Recognition of a bacterial STAS domain-containing protein by a helical minibinder

The site on this bacterial STAS domain-containing protein posed a problem of mixed chemistry. Its largely helical surface set aliphatic side chains beside basic and acidic ones, so a partner had to cover nonpolar groups while compensating any charges that it removed from water.

Target sequence: MTSTSLEHEDLREDLRRIRLGGRLDMVGVGEIELRFTSLAASKPMRVLVDLTGVSFLASVGLRCIIHSARAQEQKGGRMALLVGDNTLVRSTLETVGVSDIIPVCSDEASAIDALSG

Starting sequence of the 93-residue binder: SNAFVRAVREIQYRFKTNLDHLRELKWIRVETFLLADEIKTAINAIEDALANDPDLSGADRAEMERDLPIYKVLHRELKKLYPEVLAEIAANQ

Backbone model:
Amino acid sequence: MTSTSLEHEDLREDLRRIRLGGRLDMVGVGEIELRFTSLAASKPMRVLVDLTGVSFLASVGLRCIIHSARAQEQKGGRMALLVGDNTLVRSTLETVGVSDIIPVCSDEASAIDALSG
Amino acid sequence: SNAFVRAVREIQYRFKTNLDHLRELKWIRVETFLLADEIKTAINAIEDALANDPDLSGADRAEMERDLPIYKVLHRELKKLYPEVLAEIAANQ
Repeated sequence: MTSTSLEHEDLREDLRRIRLGGRLDMVGVGEIELRFTSLAASKPMRVLVDLTGVSFLASVGLRCIIHSARAQEQKGGRMALLVGDNTLVRSTLETVGVSDIIPVCSDEASAIDALSG
Repeated sequence: SNAFVRAVREIQYRFKTNLDHLRELKWIRVETFLLADEIKTAINAIEDALANDPDLSGADRAEMERDLPIYKVLHRELKKLYPEVLAEIAANQ
């Protein structure tokens, strides 16, 4: 049984929350990447990626998220990351410099606000 | 005169173009950081397999021995192009 999870909910017609959980390493990303890309980047939307439940974020997992964020931006959509109090994921995102290209937010309300036009 | 309007439009175009370029550099920096980390991870994995895997087939060993110097060259060339990115990666290991 894999410890990697993906759930999604359309909060509004143009707003999707994708909640990732567990380990985003090579195995975990391999299990969810196609579904994530389809949900996150197949059409222009406002996408909230919830990382609060992620226990480990490898570079391959972050690249998957970043490539979908770039695809959204190119289509006129947006992505924001919700990290909450997940200190390890926040530290990884800060080290890589992700906040320079994608909003990184501490709570859902802030993330939804960052996605608003 | 339309000359003033054209001058203002040229300044606005140059400003927007520079902002777009700056944003692209930020994306490139993030993607370069991730690529460098993935290359280093591959180097470490290959070195560990070559040193510690007694069941490694002769074909797999030959392939890894062929690929390892290629990955090391790629990592070195990336380090020459983006030294600040690689210094950041080293500080976080």

All structures and binding outcomes here were computed predictions, and none was measured experimentally. Each variant was made from the parent sequence, meaning the best design up to that point, and every edit was on the binder.

1. R29D, in the second helix, was predicted to impair binding. The arginine had only grazed target V96, G97 and D100, and the variant could not be placed reliably. A carboxylate near D100 may have been repelled.

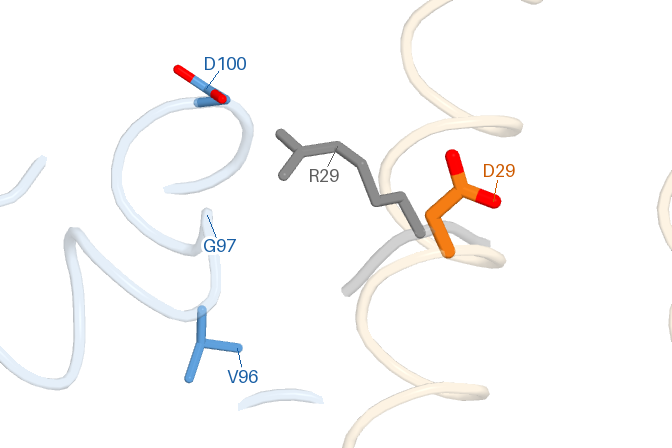
R29D beside target V96, G97 and D100, with the old side chain gray, the new one orange and target residues blue. Dashes in these pictures mark polar contacts in a single prediction; some don't hold up in repeat predictions, and the text doesn't count them.

2. K26I, a turn earlier, also impaired predicted binding. The lysine had rested against target D100, and no dependable complex emerged without it. A branched hydrocarbon was probably a poorer neighbor for that acid.

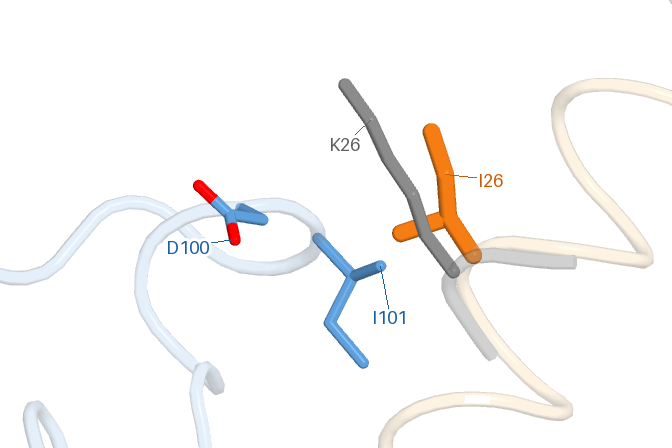
K26I with target D100 and I101.

3. E88Q, in the third helix, left predicted binding about the same and was not kept. The glutamate had brushed target T95 and the glutamine made no lasting contact, suggesting a peripheral position.

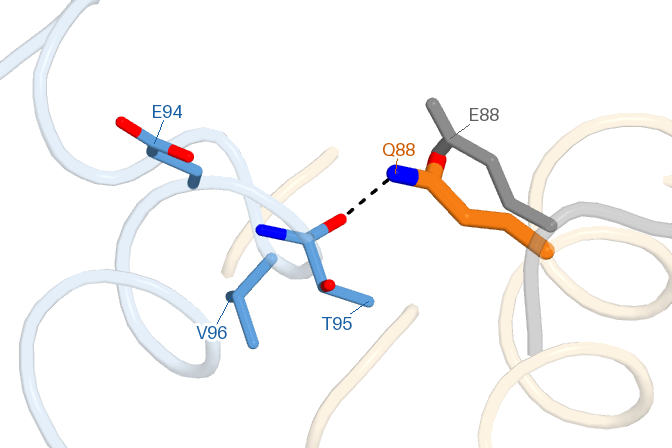
E88Q with target E94, T95 and V96.

4. R23M/E24Q/E38A, along the second helix, was predicted to impair binding. The original residues had formed salt bridges with target E73, R70 and R63, respectively. Neutralizing all three left the binding geometry uncertain, although no single edit could be blamed.

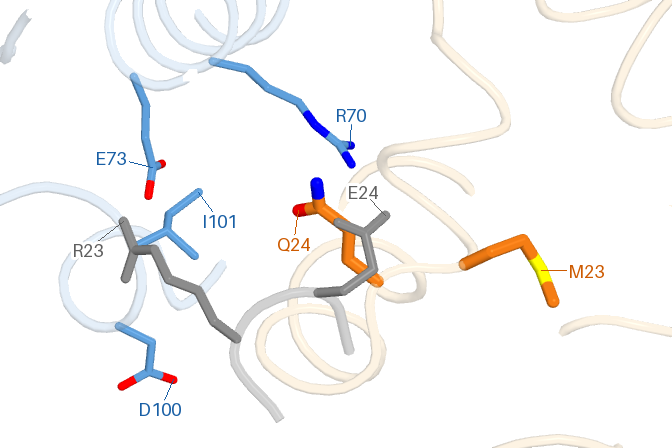
R23M and E24Q laid onto the parent's pose, near target R70, E73, D100 and I101.

5. L34G, in the second helix, was predicted to improve binding greatly and entered the parent sequence. Leucine had lain against target S59, L62, R63 and V96, whereas glycine scarcely reached S59 and R63. Elsewhere, binder R23 gained contact with target I101 and binder R29 hydrogen-bonded to the backbone of target G97, while binder D37 lost its hydrogen bond to S59. Removing the side chain may have let the helix settle differently.

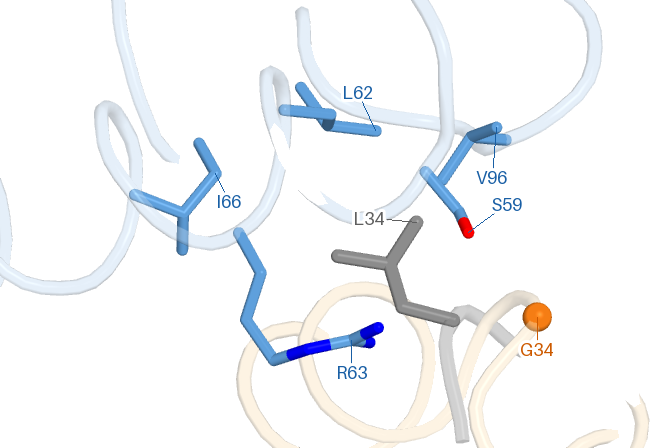
L34G with target S59, L62, R63, I66 and V96.

6. E38Q severely impaired predicted binding. The glutamate had made a hydrogen bond to target S59 and a salt bridge with R63, and the amide variant found no reliable placement. This parent sequence may have depended on that ion pair.

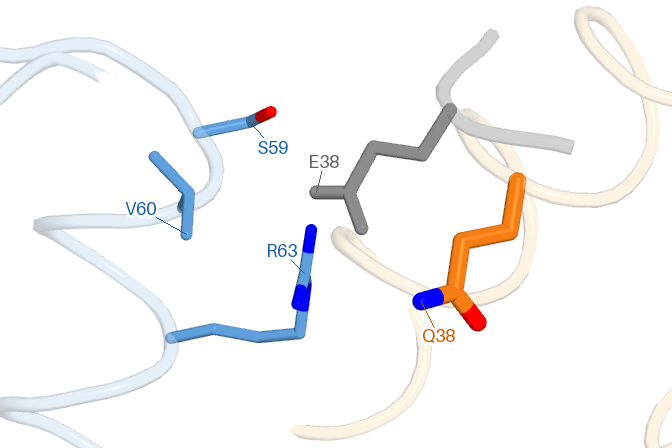
E38Q with target S59, V60 and R63.

7. R14E/R29T/E31Y, spanning the first two helices, was predicted to impair binding greatly. Binder R14 had sat near the like-charged target R70, R29 had bonded to target D100 and the V96 and G97 backbone, and E31 had shared a backbone hydrogen bond with target R63. Any relief of repulsion was apparently outweighed, but there was no trustworthy complex to show how.

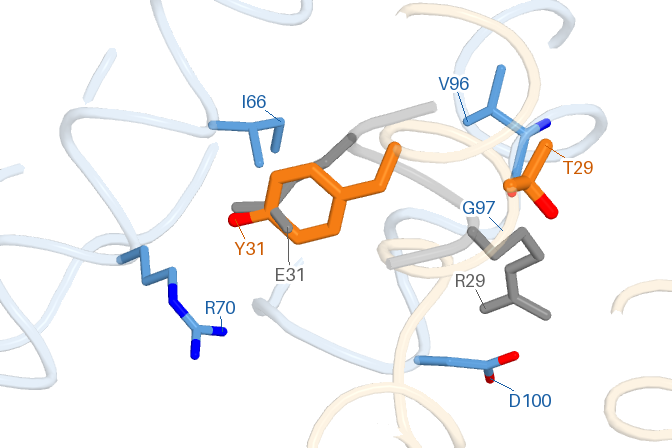
E31Y and R29T laid onto the parent's pose, near target I66, R70, V96, G97 and D100.

8. E31R brought a large impairment in predicted binding. The parent's backbone hydrogen bond to target R63 did not itself explain this, and the variant's placement was uncertain. Another cation near target R63 and R70 was plausibly repelled.

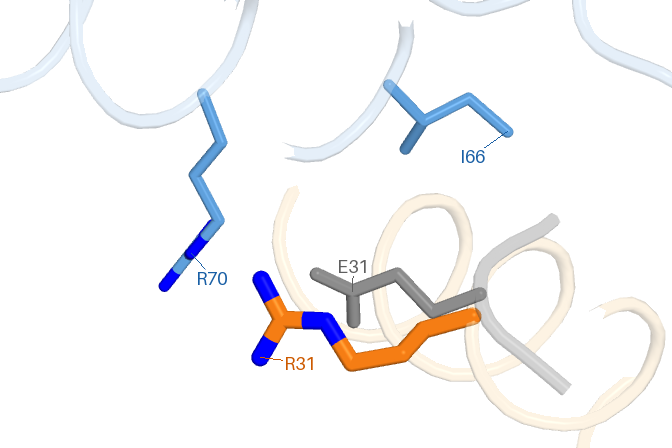
E31R with target I66 and R70.

9. L19G/W27F/E38Q was predicted to improve binding, and all three edits were carried forward. Position 19, in a loop, had no persistent target contact before or after. In the second helix, F27 kept the tryptophan's seat against target I66, A69, R70, E73 and I101, giving up I102. Q38 lay against target V60 and hydrogen-bonded to R63. Since E38Q alone had been damaging, its companions apparently offset or altered its effect, though their contributions could not be separated.

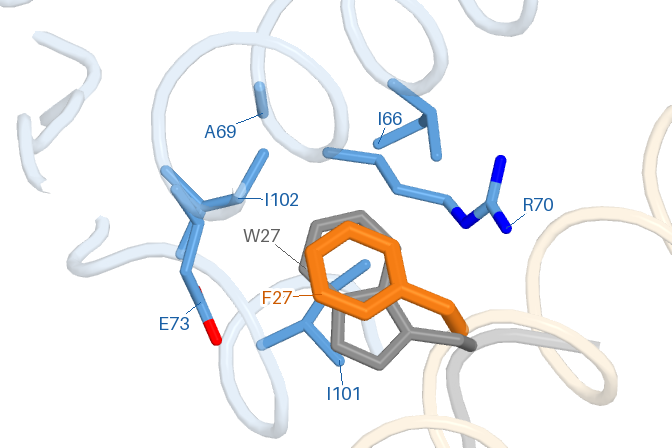
W27F with target I66, A69, R70, E73, I101 and I102.

10. R14Q/R23N/F33I sharply impaired modelled binding, leaving no well-defined complex. Binder R14 had touched target R70, and F33 had covered target V96. R23 had paired with target E73 and hydrogen-bonded to the D100 and I101 backbone. A short, neutral asparagine probably could not span those partners, but the other edits may also have contributed.

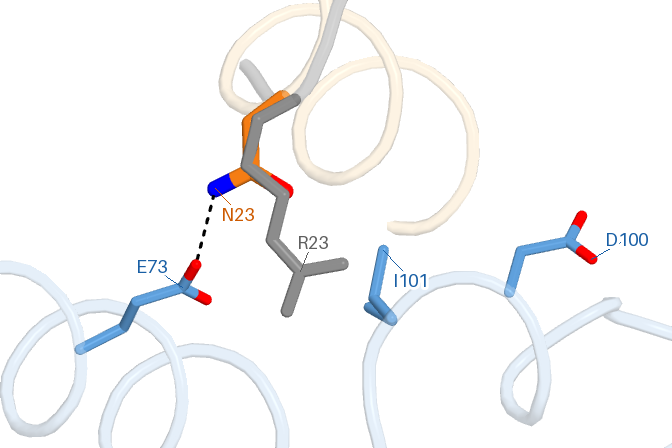
R23N with target E73, D100 and I101.

11. E31Y alone was predicted to impair binding greatly. Tyrosine preserved the glutamate's contact with target I66 and hydrogen bond to H67, and also reached R70. However, binder F27 lost contact with target A69, and binder D37 with target S59, suggesting that the bulky ring disturbed the surrounding fit.

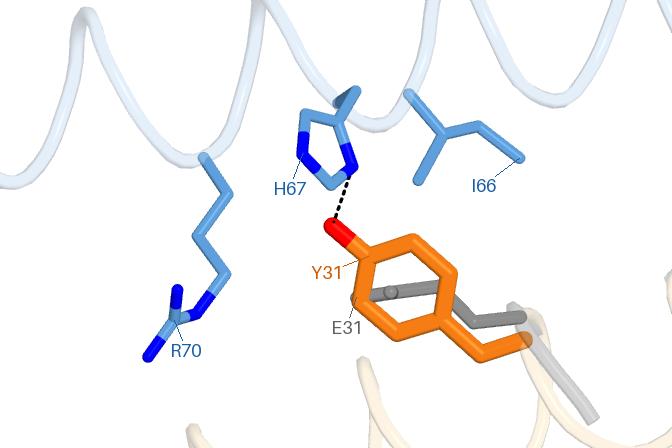
E31Y with target I66, H67 and R70.

12. With R23I, predicted binding was impaired. Isoleucine only skimmed target E73, D100 and I101, where arginine had supplied a salt bridge and backbone hydrogen bonds. The site appeared to reward both reach and a charged hydrogen-bond donor.

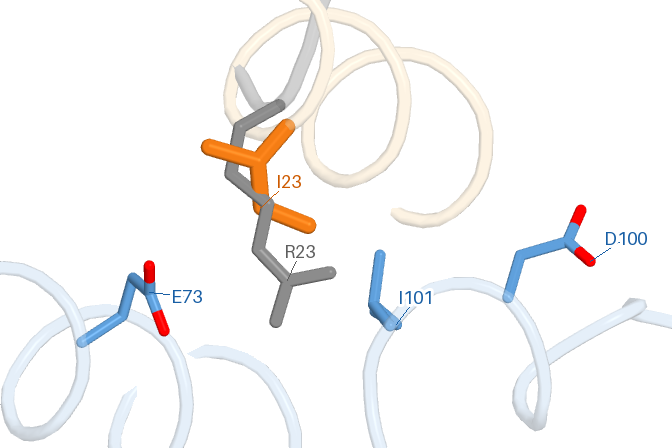
R23I with target E73, D100 and I101.

13. G34L was predicted to improve binding, returning leucine to the parent sequence. Where glycine had made little contact, the side chain again met target S59, L62, R63 and V96, although binder R23 and R29 each lost a hydrogen bond to the target backbone. The preference had reversed since variant 5, presumably because the intervening L19G/W27F/E38Q changed how the helix sat.

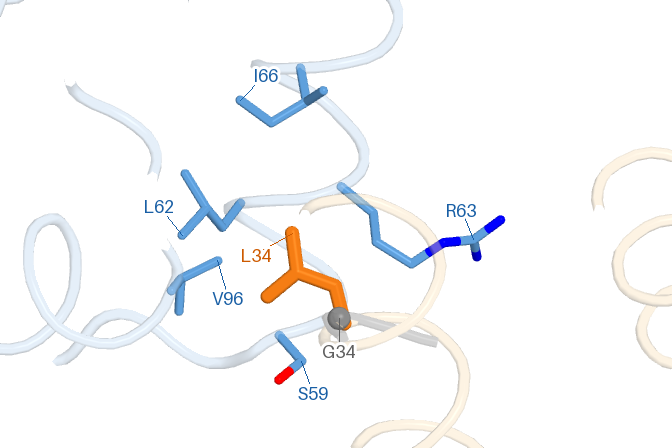
G34L with target S59, L62, R63, I66 and V96.

14. V30R/E31Y greatly impaired computed binding and gave no reliable arrangement. Binder V30 had nestled among target I66, V96, G97, V98 and I101, while E31 made only glancing contacts. Burying a charge in that nonpolar patch was probably costly, but E31Y had already been harmful alone.

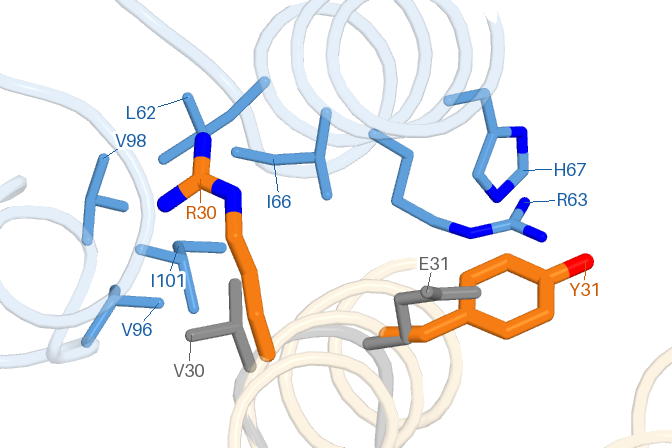
V30R and E31Y laid onto the parent's pose, near target residues including I66, H67, V96 and I101.

15. R29N was predicted to impair binding severely. Arginine had linked the backbone of target V96 with the D100 carboxylate, whereas asparagine merely brushed V96. As with aspartate earlier, the side chain seemed to lack the necessary length and positive charge.

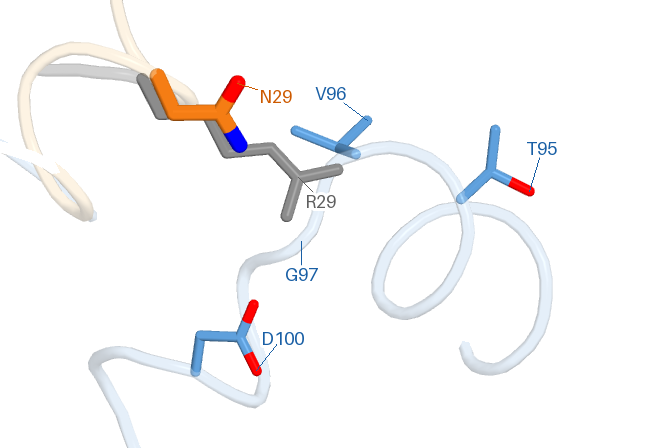
R29N with target T95, V96, G97 and D100.

16. R29Y/L34M likewise caused a large impairment in predicted binding. Y29 held no stable target contact, M34 exchanged target S59 for I66, and binder V30 lost target I66 and V98. Loss of the arginine's bonds was a likely cause, although methionine was not tested separately.

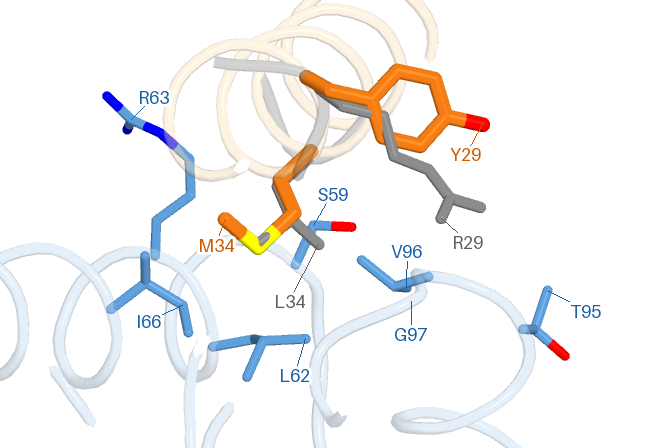
L34M and R29Y with target residues including S59, L62, R63, I66 and V96.

17. E24Y was expected to impair binding greatly. A salt bridge to target R70 became a simple packing contact, and binder R14 lost touch with R70. New polar bonds from binder E31 to target R63 and H67 did not compensate. The ring may have disturbed the arrangement around R70.

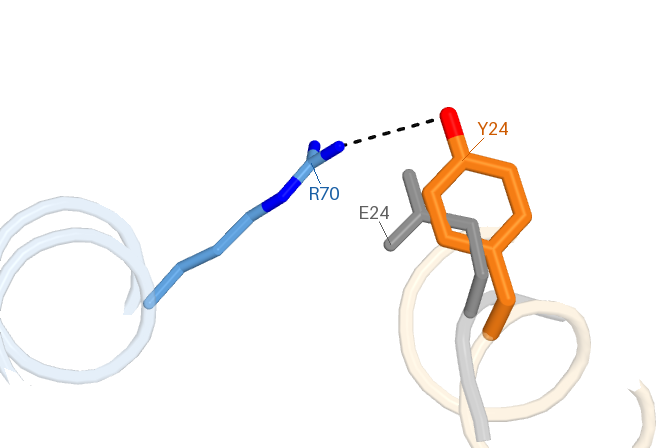
E24Y with target R70.

18. K16R/E24K was predicted to improve binding and gave the new parent sequence. Neither R16, in the first helix, nor K24 contacted the target consistently. The E24 salt bridge disappeared, but binder E10 now paired with target R70, F27 regained target A69, and R29 again bonded to the backbone of target G97. The benefit therefore seemed indirect and could not be assigned to either edit.

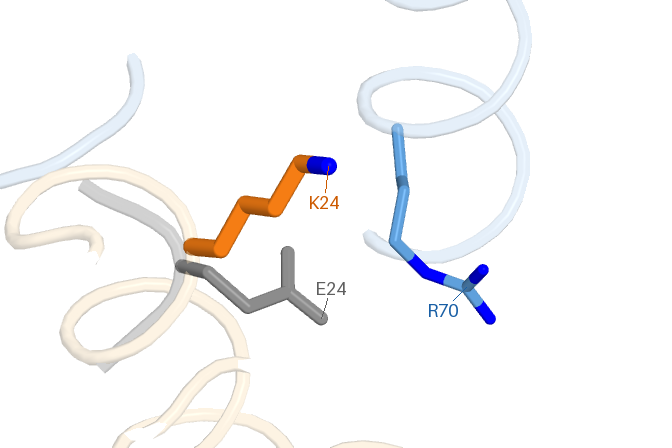
E24K with target R70.

19. L34I/L35F/Q38V, in the second helix, greatly impaired predicted binding. All three original residues had contacted target R63, Q38 through a hydrogen bond, and the variant could not be positioned with confidence. Valine cannot make that side-chain bond, and two β-branched residues beside a larger ring may have strained the helix or its packing.

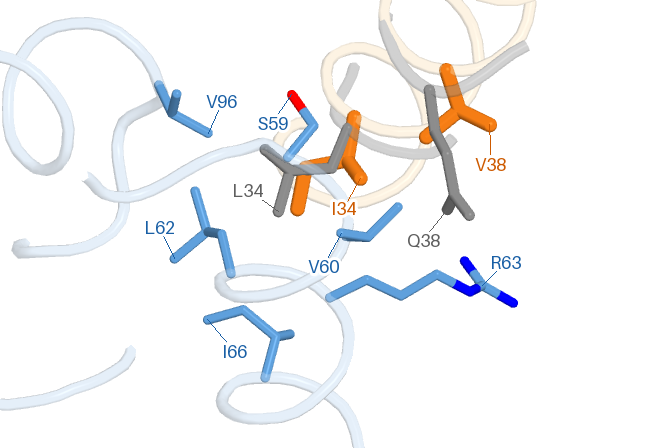
L34I and Q38V with target S59, V60, L62, R63, I66 and V96.

The best design was variant 18, which differed from the start by K16R/L19G/E24K/W27F/E38Q and was predicted to bind far better, with a confidently modelled interface.

Final sequence: SNAFVRAVREIQYRFRTNGDHLRKLKFIRVETFLLADQIKTAINAIEDALANDPDLSGADRAEMERDLPIYKVLHRELKKLYPEVLAEIAANQ

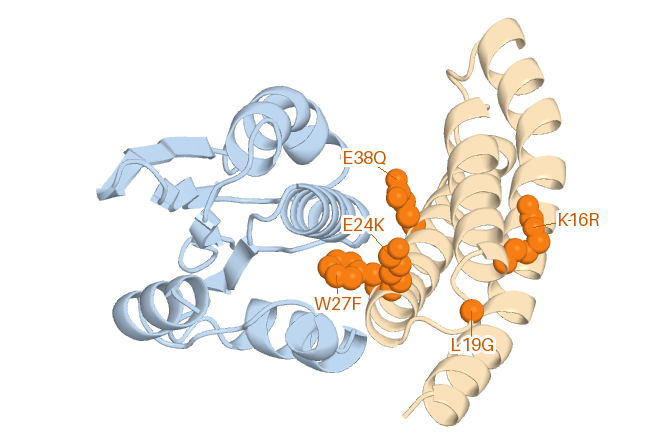
The final complex, with the target pale blue, the binder pale orange and side chains that differ from the start as orange spheres.

The predictions favored a binder whose second helix presented a nonpolar face. An aromatic residue at 27 and valine at 30 covered target I66 and I101, F33 met target V96, and leucine at 34 reached target L62, R63 and V96. The choice between leucine and glycine at 34 depended on the rest of the sequence.

Around that face, the predictions favored polar side chains matched to particular partners. The clearest were arginines at 23 and 29, which paired with target E73 and D100, respectively, while also bonding to the target backbone. Binder glutamates at 10 and 31 met target R70, and D37 hydrogen-bonded to target S59. Position 38 suited a hydrogen-bond acceptor for target R63, either glutamate or glutamine according to context. The predictions disfavored replacing either key arginine, and placing isoleucine at 26, tyrosine at 24, or tyrosine or arginine at 31. Less certainly, since these edits came only in combinations, they also disfavored a charge at 30 and β-branching at 34 and 38.